# Side-chain substitutions in a nanobody against a helix-turn-helix protein

Our target is a helix-turn-helix domain protein from Methanobrevibacter woesei.

Target sequence: MTISKTIIEKNSVKKNHETLNTIILGKKGAETTVRIIDLLFKRPLNINQIAEQLGMHYNTASYHVNLLLESKLIKKEGGNYGAIYLPAKLLKENIHTYNKLKAELLKK

Starting nanobody: EVQLVESGGGVVQPGGSLRLSCAASGFTFSIQLMYWYRQAAGIERELIASILYEGDPYYVDSVKGRFTISRDNSENTMYLQMNSLRAEDTGLYYCAADNEGPGSAELYWGQGTLVTVSS

This is the structural model for those sequences.
Amino acid sequence: MTISKTIIEKNSVKKNHETLNTIILGKKGAETTVRIIDLLFKRPLNINQIAEQLGMHYNTASYHVNLLLESKLIKKEGGNYGAIYLPAKLLKENIHTYNKLKAELLKK
Amino acid sequence: EVQLVESGGGVVQPGGSLRLSCAASGFTFSIQLMYWYRQAAGIERELIASILYEGDPYYVDSVKGRFTISRDNSENTMYLQMNSLRAEDTGLYYCAADNEGPGSAELYWGQGTLVTVSS
């Protein structure tokens, strides 16, 4: 492995950490975002199911789901009607970093 | 080609045990999430358990304490140990897996293995 490959790999890991940090810690409603992510690690769900299981209005769940989609932390399966959501590759490959950020968020 | 093959279903008396297996092949990436679903006649498939690549299991309330999900990553095989079986556990049991490949958003499904719990 060359020095330039090592530097590229370090920069990619740092960028993924910064992306997760920005999404998880830097946004209003970060606790709701974490609650949704944790639920989706347990089971694939549609937006109605997310709202019901977390005790929130559909529009609140939809807002956070769309933010997570835009950030590529979750992915959508199926068509616009009856779609379910799952953790995406970025989140699954960086689950250790996610758990660390979640612990930092919940400190207090 | 991604394939999931379930086995181990059968007929058992209430209180009995069965062990299901799901052999996965054709994946070029690690399978981070695997699931067991079941489907009773006339109702939708329901999730019953899931497991992460590093062995963090989740169970729905109706099977907690009776079922144990596990996986052998070296063999790409997932298991479901089902103890204290009840009549309501009768159904077609499916394994499912999340494809980690580029551009994929699909769950992959096996064809199912039948479990019948009857006196």
């Amino acid at each position: 492995m060359t020095i330039s490959k090592t530097i590229i790999e370090k920069n990619s890991v740092k960028k993924n950490h910064e992306t997760l940090n920005t999404i998880i810690l830097g946004k209003k409603g970060a606790e709701t975002t974490v609650r949704i992510i944790d639920l989706l690690f347990k089971r694939p769900l549609n937006i109605n199911q997310i709202a019901e299981q977390l005790g929130m209005h559909y529009n609140t769940a939809s807002y956070h789901v769309n933010l997570l989609l835009e950030s590529k932390l979750i992915k959508k399966e199926g068509g616009n009607y009856g779609a379910i959501y799952l953790p995406a590759k970025l989140l699954k490959e960086n689950i250790h970093t996610y758990n660390k950020l979640k612990a930092e968020l919940l400190k207090k | 080609e991604v394939q999931l093959v379930e086995s181990g279903g059968g007929v058992v008396q209430p209180g009995g045990s069965l062990r299901l297996s799901c052999a996965a092949s054709g994946f070029t990436f690690s399978i981070q999430l695997m699931y067991w679903y079941r489907q009773a006649a006339g109702i939708e498939r329901e999730l019953i358990a899931s497991i992460l690549y590093e062995g963090d299991p989740y169970y729905v309330d109706s099977v907690k304490g009776r079922f144990t999900i596990s996986r052998d990553n070296s063999e790409n095989t997932m298991y479901l140990q089902m103890n204290s079986l009840r009549a309501e556990d009768t159904g077609l049991y499916y394994c499912a897996a999340d494809n980690e490949g580029p551009g994929s958003a699909e769950l992959y499904w096996g064809q199912g293995t039948l479990v019948t719990v009857s006196s």

Every effect we discuss rests on how a structure prediction model rates the interface, so structures and outcomes alike are computed rather than measured.

## CDR1, CDR2 and the surface around target Phe41

We begin in CDR2 with Leu52 to Phe, numbering sequentially along each chain. The substitution is predicted to improve binding. Leucine rests against the target's Phe41 alone, while phenylalanine also reaches the target's Lys92 and Ile95. The larger ring probably covers more nonpolar surface, to which even a lysine contributes through its hydrocarbon stem. We keep Phe52, and build each mutant on the best design so far.

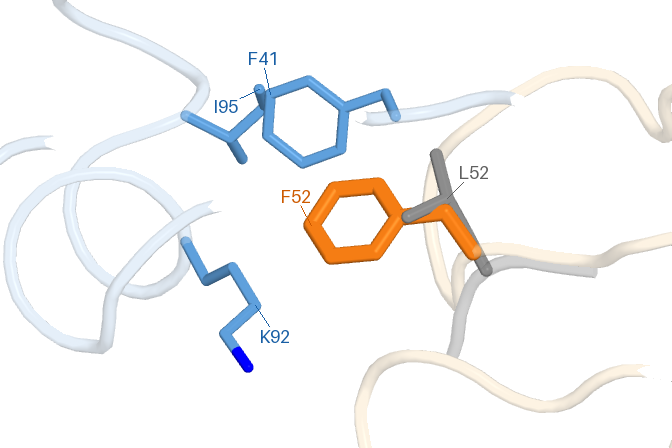
Leu52 to Phe, with the old side chain in gray, the new one in orange, and target Phe41, Lys92 and Ile95 in blue. Only one of the repeated predictions is pictured each time, with dashes for its possible hydrogen bonds; some don't hold up in repeat predictions, and the text doesn't count them.

Now take Tyr35 to Gln in CDR1, together with Ala105 to Asn in CDR3. Predicted affinity decreases sharply. Beforehand, Tyr35 lies against the target's Pro44, and Ala105 only grazes the target's Glu77. Afterward, the nanobody cannot be placed reliably. Aromatic rings pair well with proline, so losing the tyrosine is a reasonable suspect, but we cannot separate the substitutions. We keep neither.

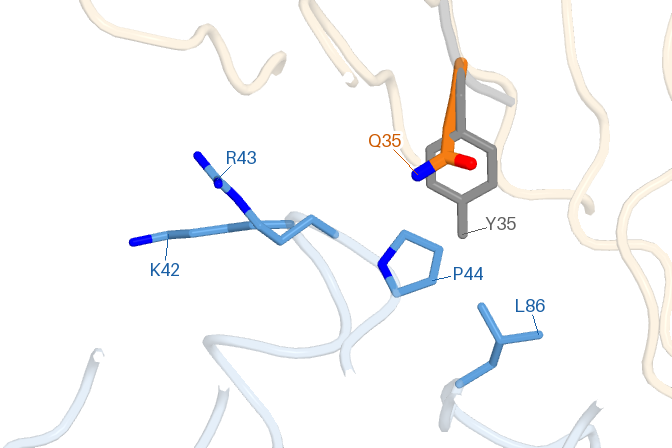
Tyr35 to Gln, laid onto the earlier design's pose, with target Lys42, Arg43, Pro44 and Leu86.

Our next mutant combines Leu33 to Ile in CDR1 with Glu106 to Phe in CDR3, and it is computed to be favorable. Ile33 touches the same target residues as leucine: Phe41, Pro87 and Lys92. At binder position 106, a backbone hydrogen bond to the target's Glu77 gives way to packing against that residue. Removing an acid from beside another acid may help, as may isoleucine's different branching. Both substitutions go forward.

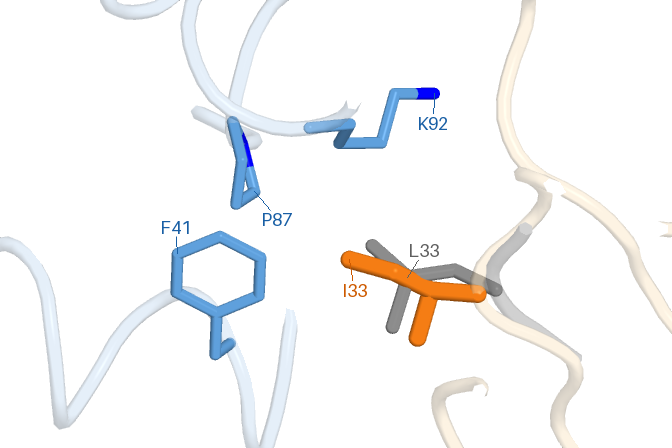
Leu33 to Ile, with target Phe41, Pro87 and Lys92.

Back in CDR2, Glu54 to Thr is predicted to impair binding severely. The glutamate lies along the target's Ile95 and His96, whereas the threonine mutant gives no trustworthy complex to inspect. The contacts do not explain a loss this large. Glu54 stays.

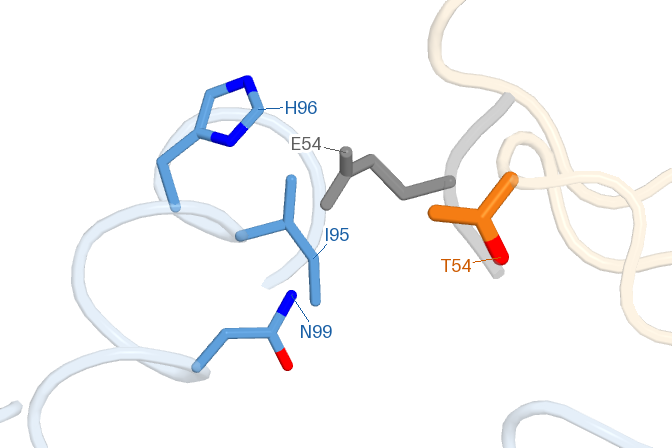
Glu54 to Thr, with the target's Ile95, His96 and Asn99.

## The loops facing target Lys75 and Lys92

What about Glu100 to Gln, in CDR3? It is computed to be strongly unfavorable. Glu100 only brushes the target's Lys75, Lys89 and Lys92, yet with glutamine the binding arrangement becomes uncertain. Notice that the shape hardly changes while the negative charge disappears. We can infer that attraction to these lysines matters even without close contact, and we retain the acid.

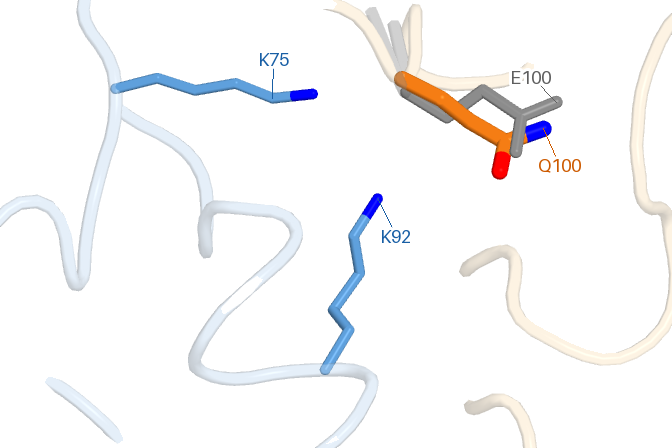
Glu100 to Gln, overlaid on the earlier design's pose, with target Lys75 and Lys92.

With Ile33 to Phe and Phe106 to Pro, predicted affinity decreases steeply. In the best design so far, Ile33 nestles among the target's Phe41, Pro87 and Lys92, and Phe106 leans on its Glu77. The mutant has no dependable placement. A ring might crowd position 33, and proline, which restricts the backbone and lacks an amide hydrogen, might distort CDR3. We set both aside.

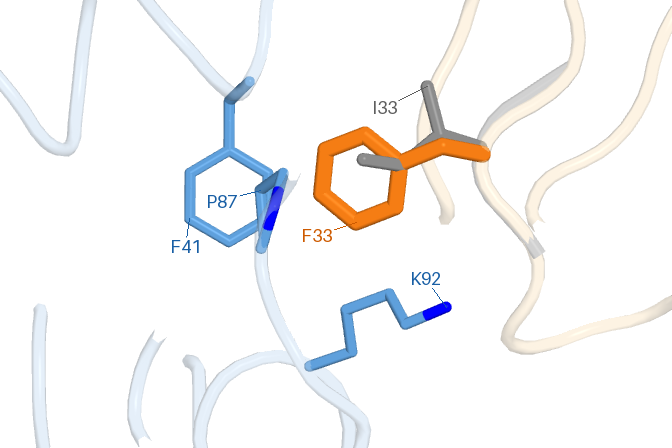
Ile33 to Phe, laid onto the earlier design's pose, with target Phe41, Pro87 and Lys92.

Next come Glu100 to Asp and Phe106 to Val, which together are predicted to improve binding. Where glutamate makes only glancing contact, Asp100 forms salt bridges with the target's Lys75 and Lys92 and sits against its Lys89. Val106 keeps phenylalanine's contact with target Glu77 and adds target Lys75 and Leu86.

So both side chains get smaller, and both engage the target more fully. Perhaps they let CDR3 settle closer, although we cannot credit either alone. This mutant becomes the best design so far.

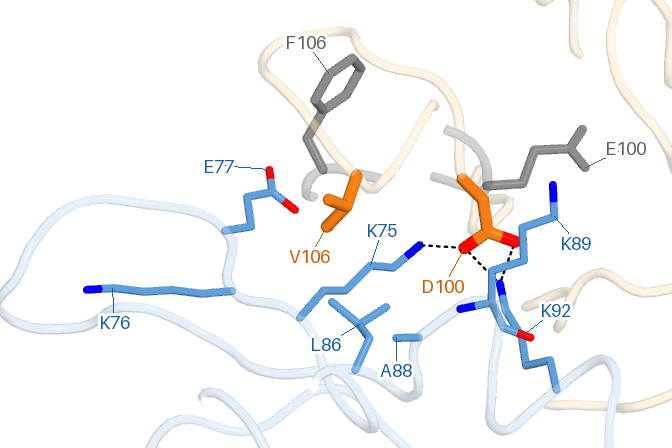
Glu100 to Asp and Phe106 to Val, with target Lys75, Glu77, Leu86, Lys89 and Lys92 among the residues drawn.

## Target His96 and the strands beside CDR3

We return to CDR2 for Glu54 to Val, and predicted affinity is essentially unchanged. Here glutamate touches the target's Ile95 and His96 and hydrogen bonds to the histidine, while valine touches only Ile95. That bond and the negative charge therefore look dispensable. Why does valine fare so differently from the similarly shaped threonine? Its nonpolar surface may suit Ile95, but the two mutants also differ in CDR3, so the question remains open. We continue with Glu54.

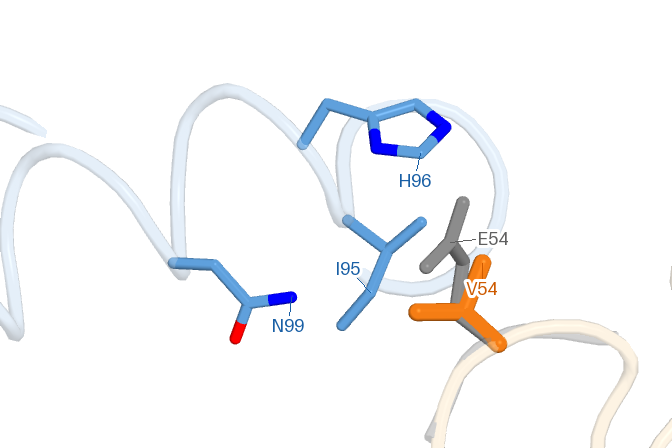
Glu54 to Val, with the target's Ile95, His96 and Asn99.

Within CDR3, pairing Asp98 to Met with Val106 to Ser is computed to be highly unfavorable. Met98 still touches the target's Lys75 and Leu86, but it cannot make aspartate's salt bridges to target Lys75 and Lys92. Ser106 gives up valine's packing and makes a backbone hydrogen bond to target Glu77.

The changes spread along the loop, too: the binder's Asp100 loses its bridge to Lys75, and its Leu107 loses a backbone bond to Glu77. Lost charge and lost packing could both contribute, and we drop the pair.

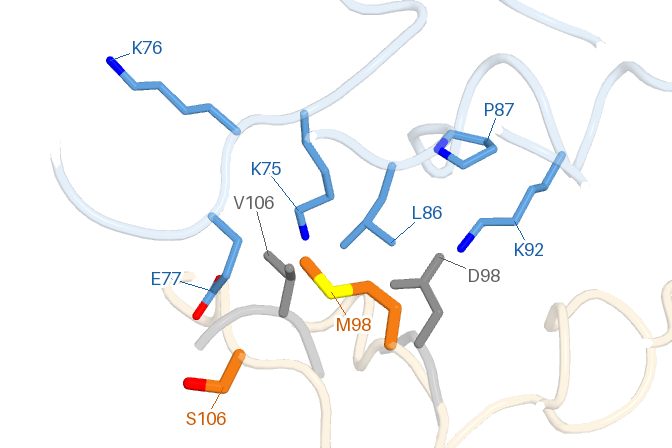
Asp98 to Met and Val106 to Ser, with target Lys75, Lys76, Glu77, Leu86, Pro87 and Lys92.

Consider Ser50 to Arg in CDR2, alongside Asp98 to Gly. This mutant is predicted to impair binding greatly, and its position on the target is unresolved. Ser50 ordinarily hydrogen bonds to the backbone of target Lys42, so arginine would bring bulk and positive charge to an already basic spot. Glycine, meanwhile, removes the Asp98 salt bridges and loosens the backbone. Either could be enough, and neither is carried forward.

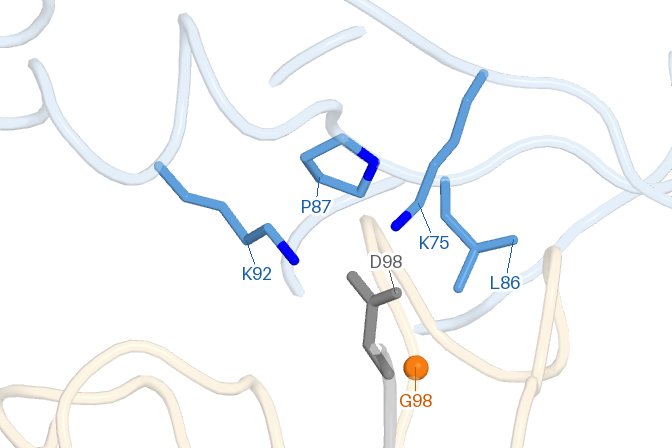
Asp98 to Gly, overlaid on the earlier design's pose, with target Lys75, Leu86, Pro87 and Lys92.

Further along CDR3, Leu107 to Ile is computed to be about neutral. Isoleucine preserves the backbone bond to target Glu77 and the contact with target Leu86, and it also reaches the target's Pro44 and Ile84. The binder's Val106 even gains a backbone bond to Glu77. Added contacts, then, need not mean higher predicted affinity. Leu107 remains.

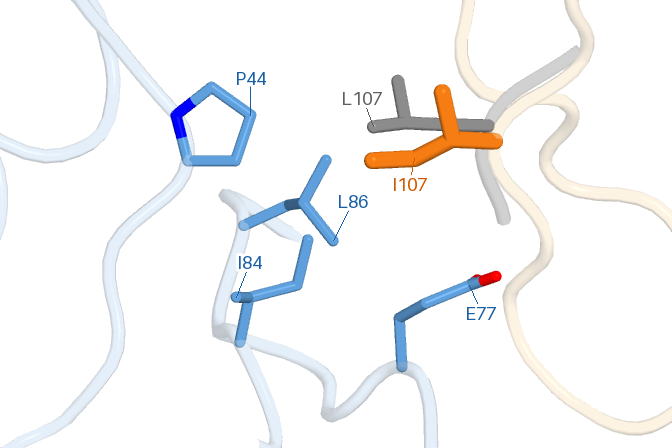
Leu107 to Ile, with target Pro44, Glu77, Ile84 and Leu86.

## The target's Arg43 and Pro44 loop and its neighbors

When we combine Ile33 to Leu with Tyr58 to Trp in CDR2, predicted affinity holds roughly steady. Leu33 has the same partners as isoleucine. Trp58 lies against the target's Lys42 and Arg43, as tyrosine does, but lacks the hydrogen bond to Arg43.

Elsewhere, the binder's Tyr35 and Val106 pick up target Leu86 and Lys76, respectively, while its Gln32 and Leu107 lose hydrogen bonds. These shifts may offset one another. We stay with Ile33 and Tyr58.

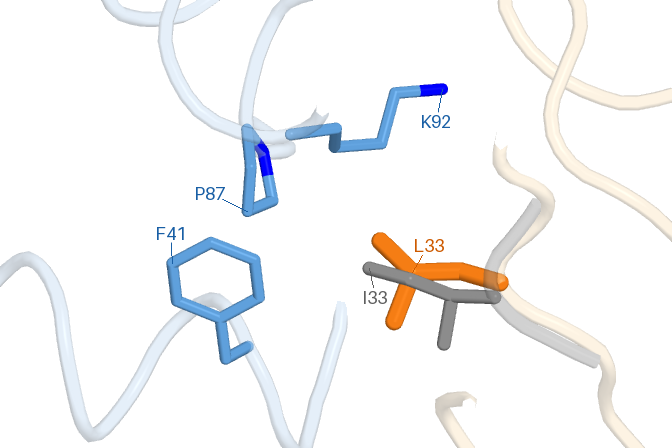
Ile33 to Leu, with target Phe41, Pro87 and Lys92.

Tyr35 to Gln now appears with Glu54 to Tyr, and the combination is computed to be very unfavorable. The original residues meet the target at Pro44 and at Ile95 and His96, respectively, but the mutant's complex is too uncertain to read. Both mutants carrying Gln35 fare badly, which strengthens our suspicion that the ring matters there. A bulky Tyr54 could also contribute. We adopt neither.

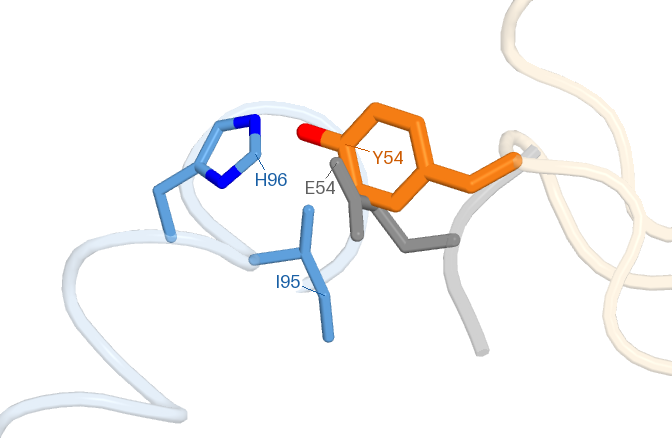
Glu54 to Tyr, laid onto the earlier design's pose, with target Ile95 and His96.

For Tyr35 to Phe with Asp100 to Arg, we see a large decrease in predicted affinity, and no reliable binding geometry. Phenylalanine retains the ring that meets target Pro44 and sheds only a hydroxyl. Arginine replaces a salt-bridging acid with a positive charge amid the target's Lys75, Lys89 and Lys92. Repulsion is the likelier cause, in keeping with the Gln100 result, though Phe35 is never tested alone. The best design so far stands.

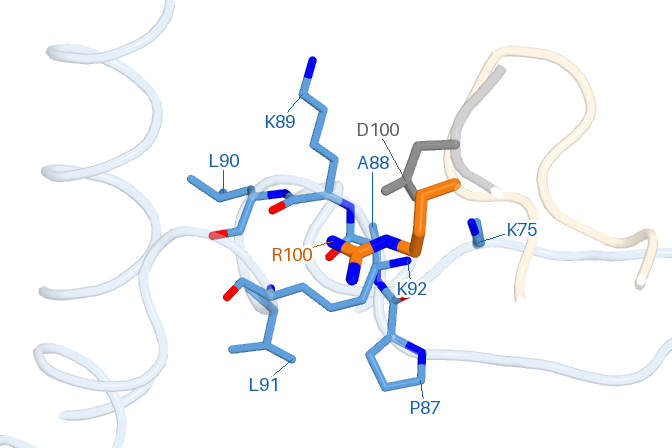
Asp100 to Arg, overlaid on the earlier design's pose, with target Lys75 and the stretch from Pro87 to Lys92.

## The patch at target Phe41, Pro87 and Ile95

Here is a single substitution in CDR2, Phe52 to Tyr. It is predicted to impair binding. Tyrosine keeps the contacts with the target's Phe41, Lys92 and Ile95, and adds a hydrogen bond to the Lys92 backbone. However, the binder's Asp98 shifts its packing from target Leu86 to Lys92, and its Leu107 loses the backbone bond to target Glu77. Accommodating the hydroxyl may cost more than the new bond returns, so we keep Phe52.

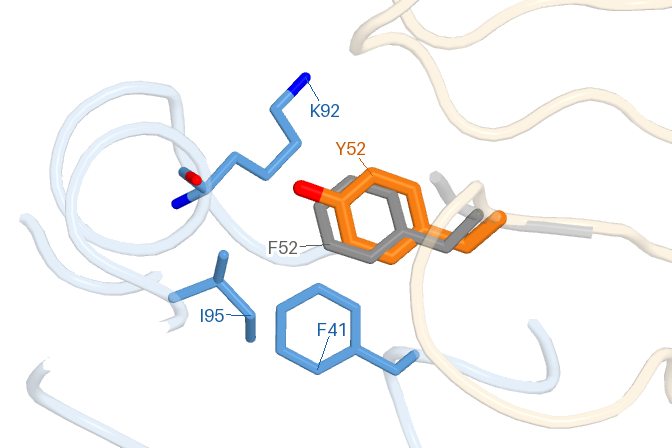
Phe52 to Tyr, with target Phe41, Lys92 and Ile95.

Put Ile33 to Phe together with Phe52 to Tyr, and predicted affinity decreases drastically. Ile33 and Phe52 both press against the target's Phe41 and Lys92, and with both enlarged, no convincing complex emerges. Tyr52 alone carries a smaller penalty, so Phe33 appears to add damage, plausibly by crowding their shared patch. Both are left behind.

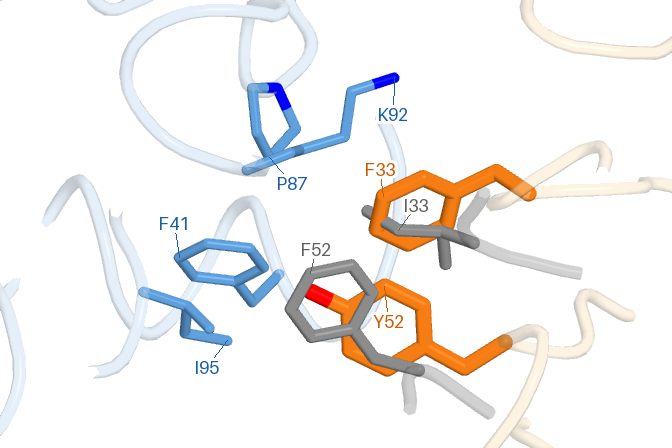
Ile33 to Phe and Phe52 to Tyr, with target Phe41, Pro87, Lys92 and Ile95.

Another mutant joins Ile33 to Phe with Val106 to Leu, and it is computed to be strongly unfavorable. Phe33 still meets the target's Phe41, Pro87 and Lys92, and Leu106 still meets its Lys75, Glu77 and Leu86, so the contacts offer no explanation. Every mutant containing Phe33 does poorly, which suggests an awkward fit, but Leu106 may share the blame. We keep Ile33 and Val106.

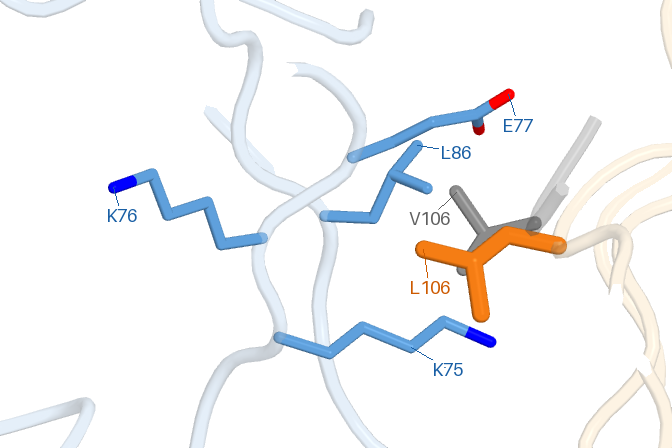
Val106 to Leu, with target Lys75, Lys76, Glu77 and Leu86.

## The whole interface

The best design overall carries Leu33 to Ile, Leu52 to Phe, Glu100 to Asp and Glu106 to Val. Its interface is modelled with confidence, and its predicted affinity is far higher than that of the starting nanobody.

Final nanobody: EVQLVESGGGVVQPGGSLRLSCAASGFTFSIQIMYWYRQAAGIERELIASIFYEGDPYYVDSVKGRFTISRDNSENTMYLQMNSLRAEDTGLYYCAADNDGPGSAVLYWGQGTLVTVSS

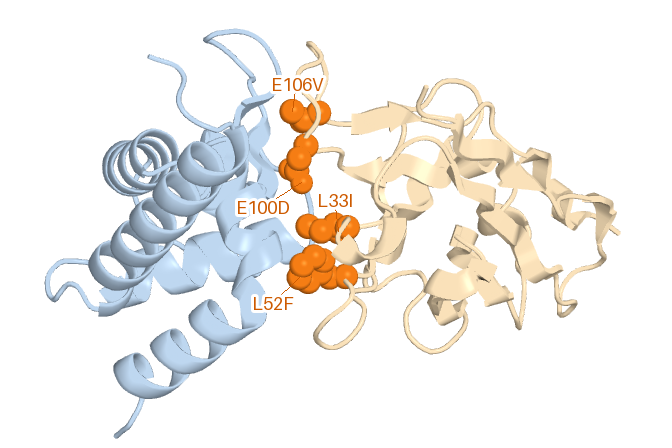
The whole final complex, with the target in pale blue, the binder in pale orange, and the side chains that differ from the start as orange spheres.

So what does this target want from a binder? First, the predictions favor negative charge facing its Lys75 and Lys92, supplied by the binder's Asp98 and Asp100. The evidence is cleanest at position 100, since position 98 changes only alongside other substitutions.

Second, they favor nonpolar side chains of a fitting size. That means phenylalanine at binder position 52 and isoleucine, or perhaps leucine, at 33, both against target Phe41. It also means a compact valine at 106 and either leucine or isoleucine at 107, against the target's strands.

Around these, the favored design keeps Tyr35 on target Pro44, a small Ser50 bonded to the backbone of target Lys42, and an aromatic residue at 58 beside target Arg43. Binder position 54 accepts glutamate or valine, though threonine is disfavored in the setting tested.

The predictions argue against removing or reversing the charges at 98 and 100, and against tyrosine at 52. On the evidence of paired substitutions, they also disfavor phenylalanine at 33 and glutamine at 35.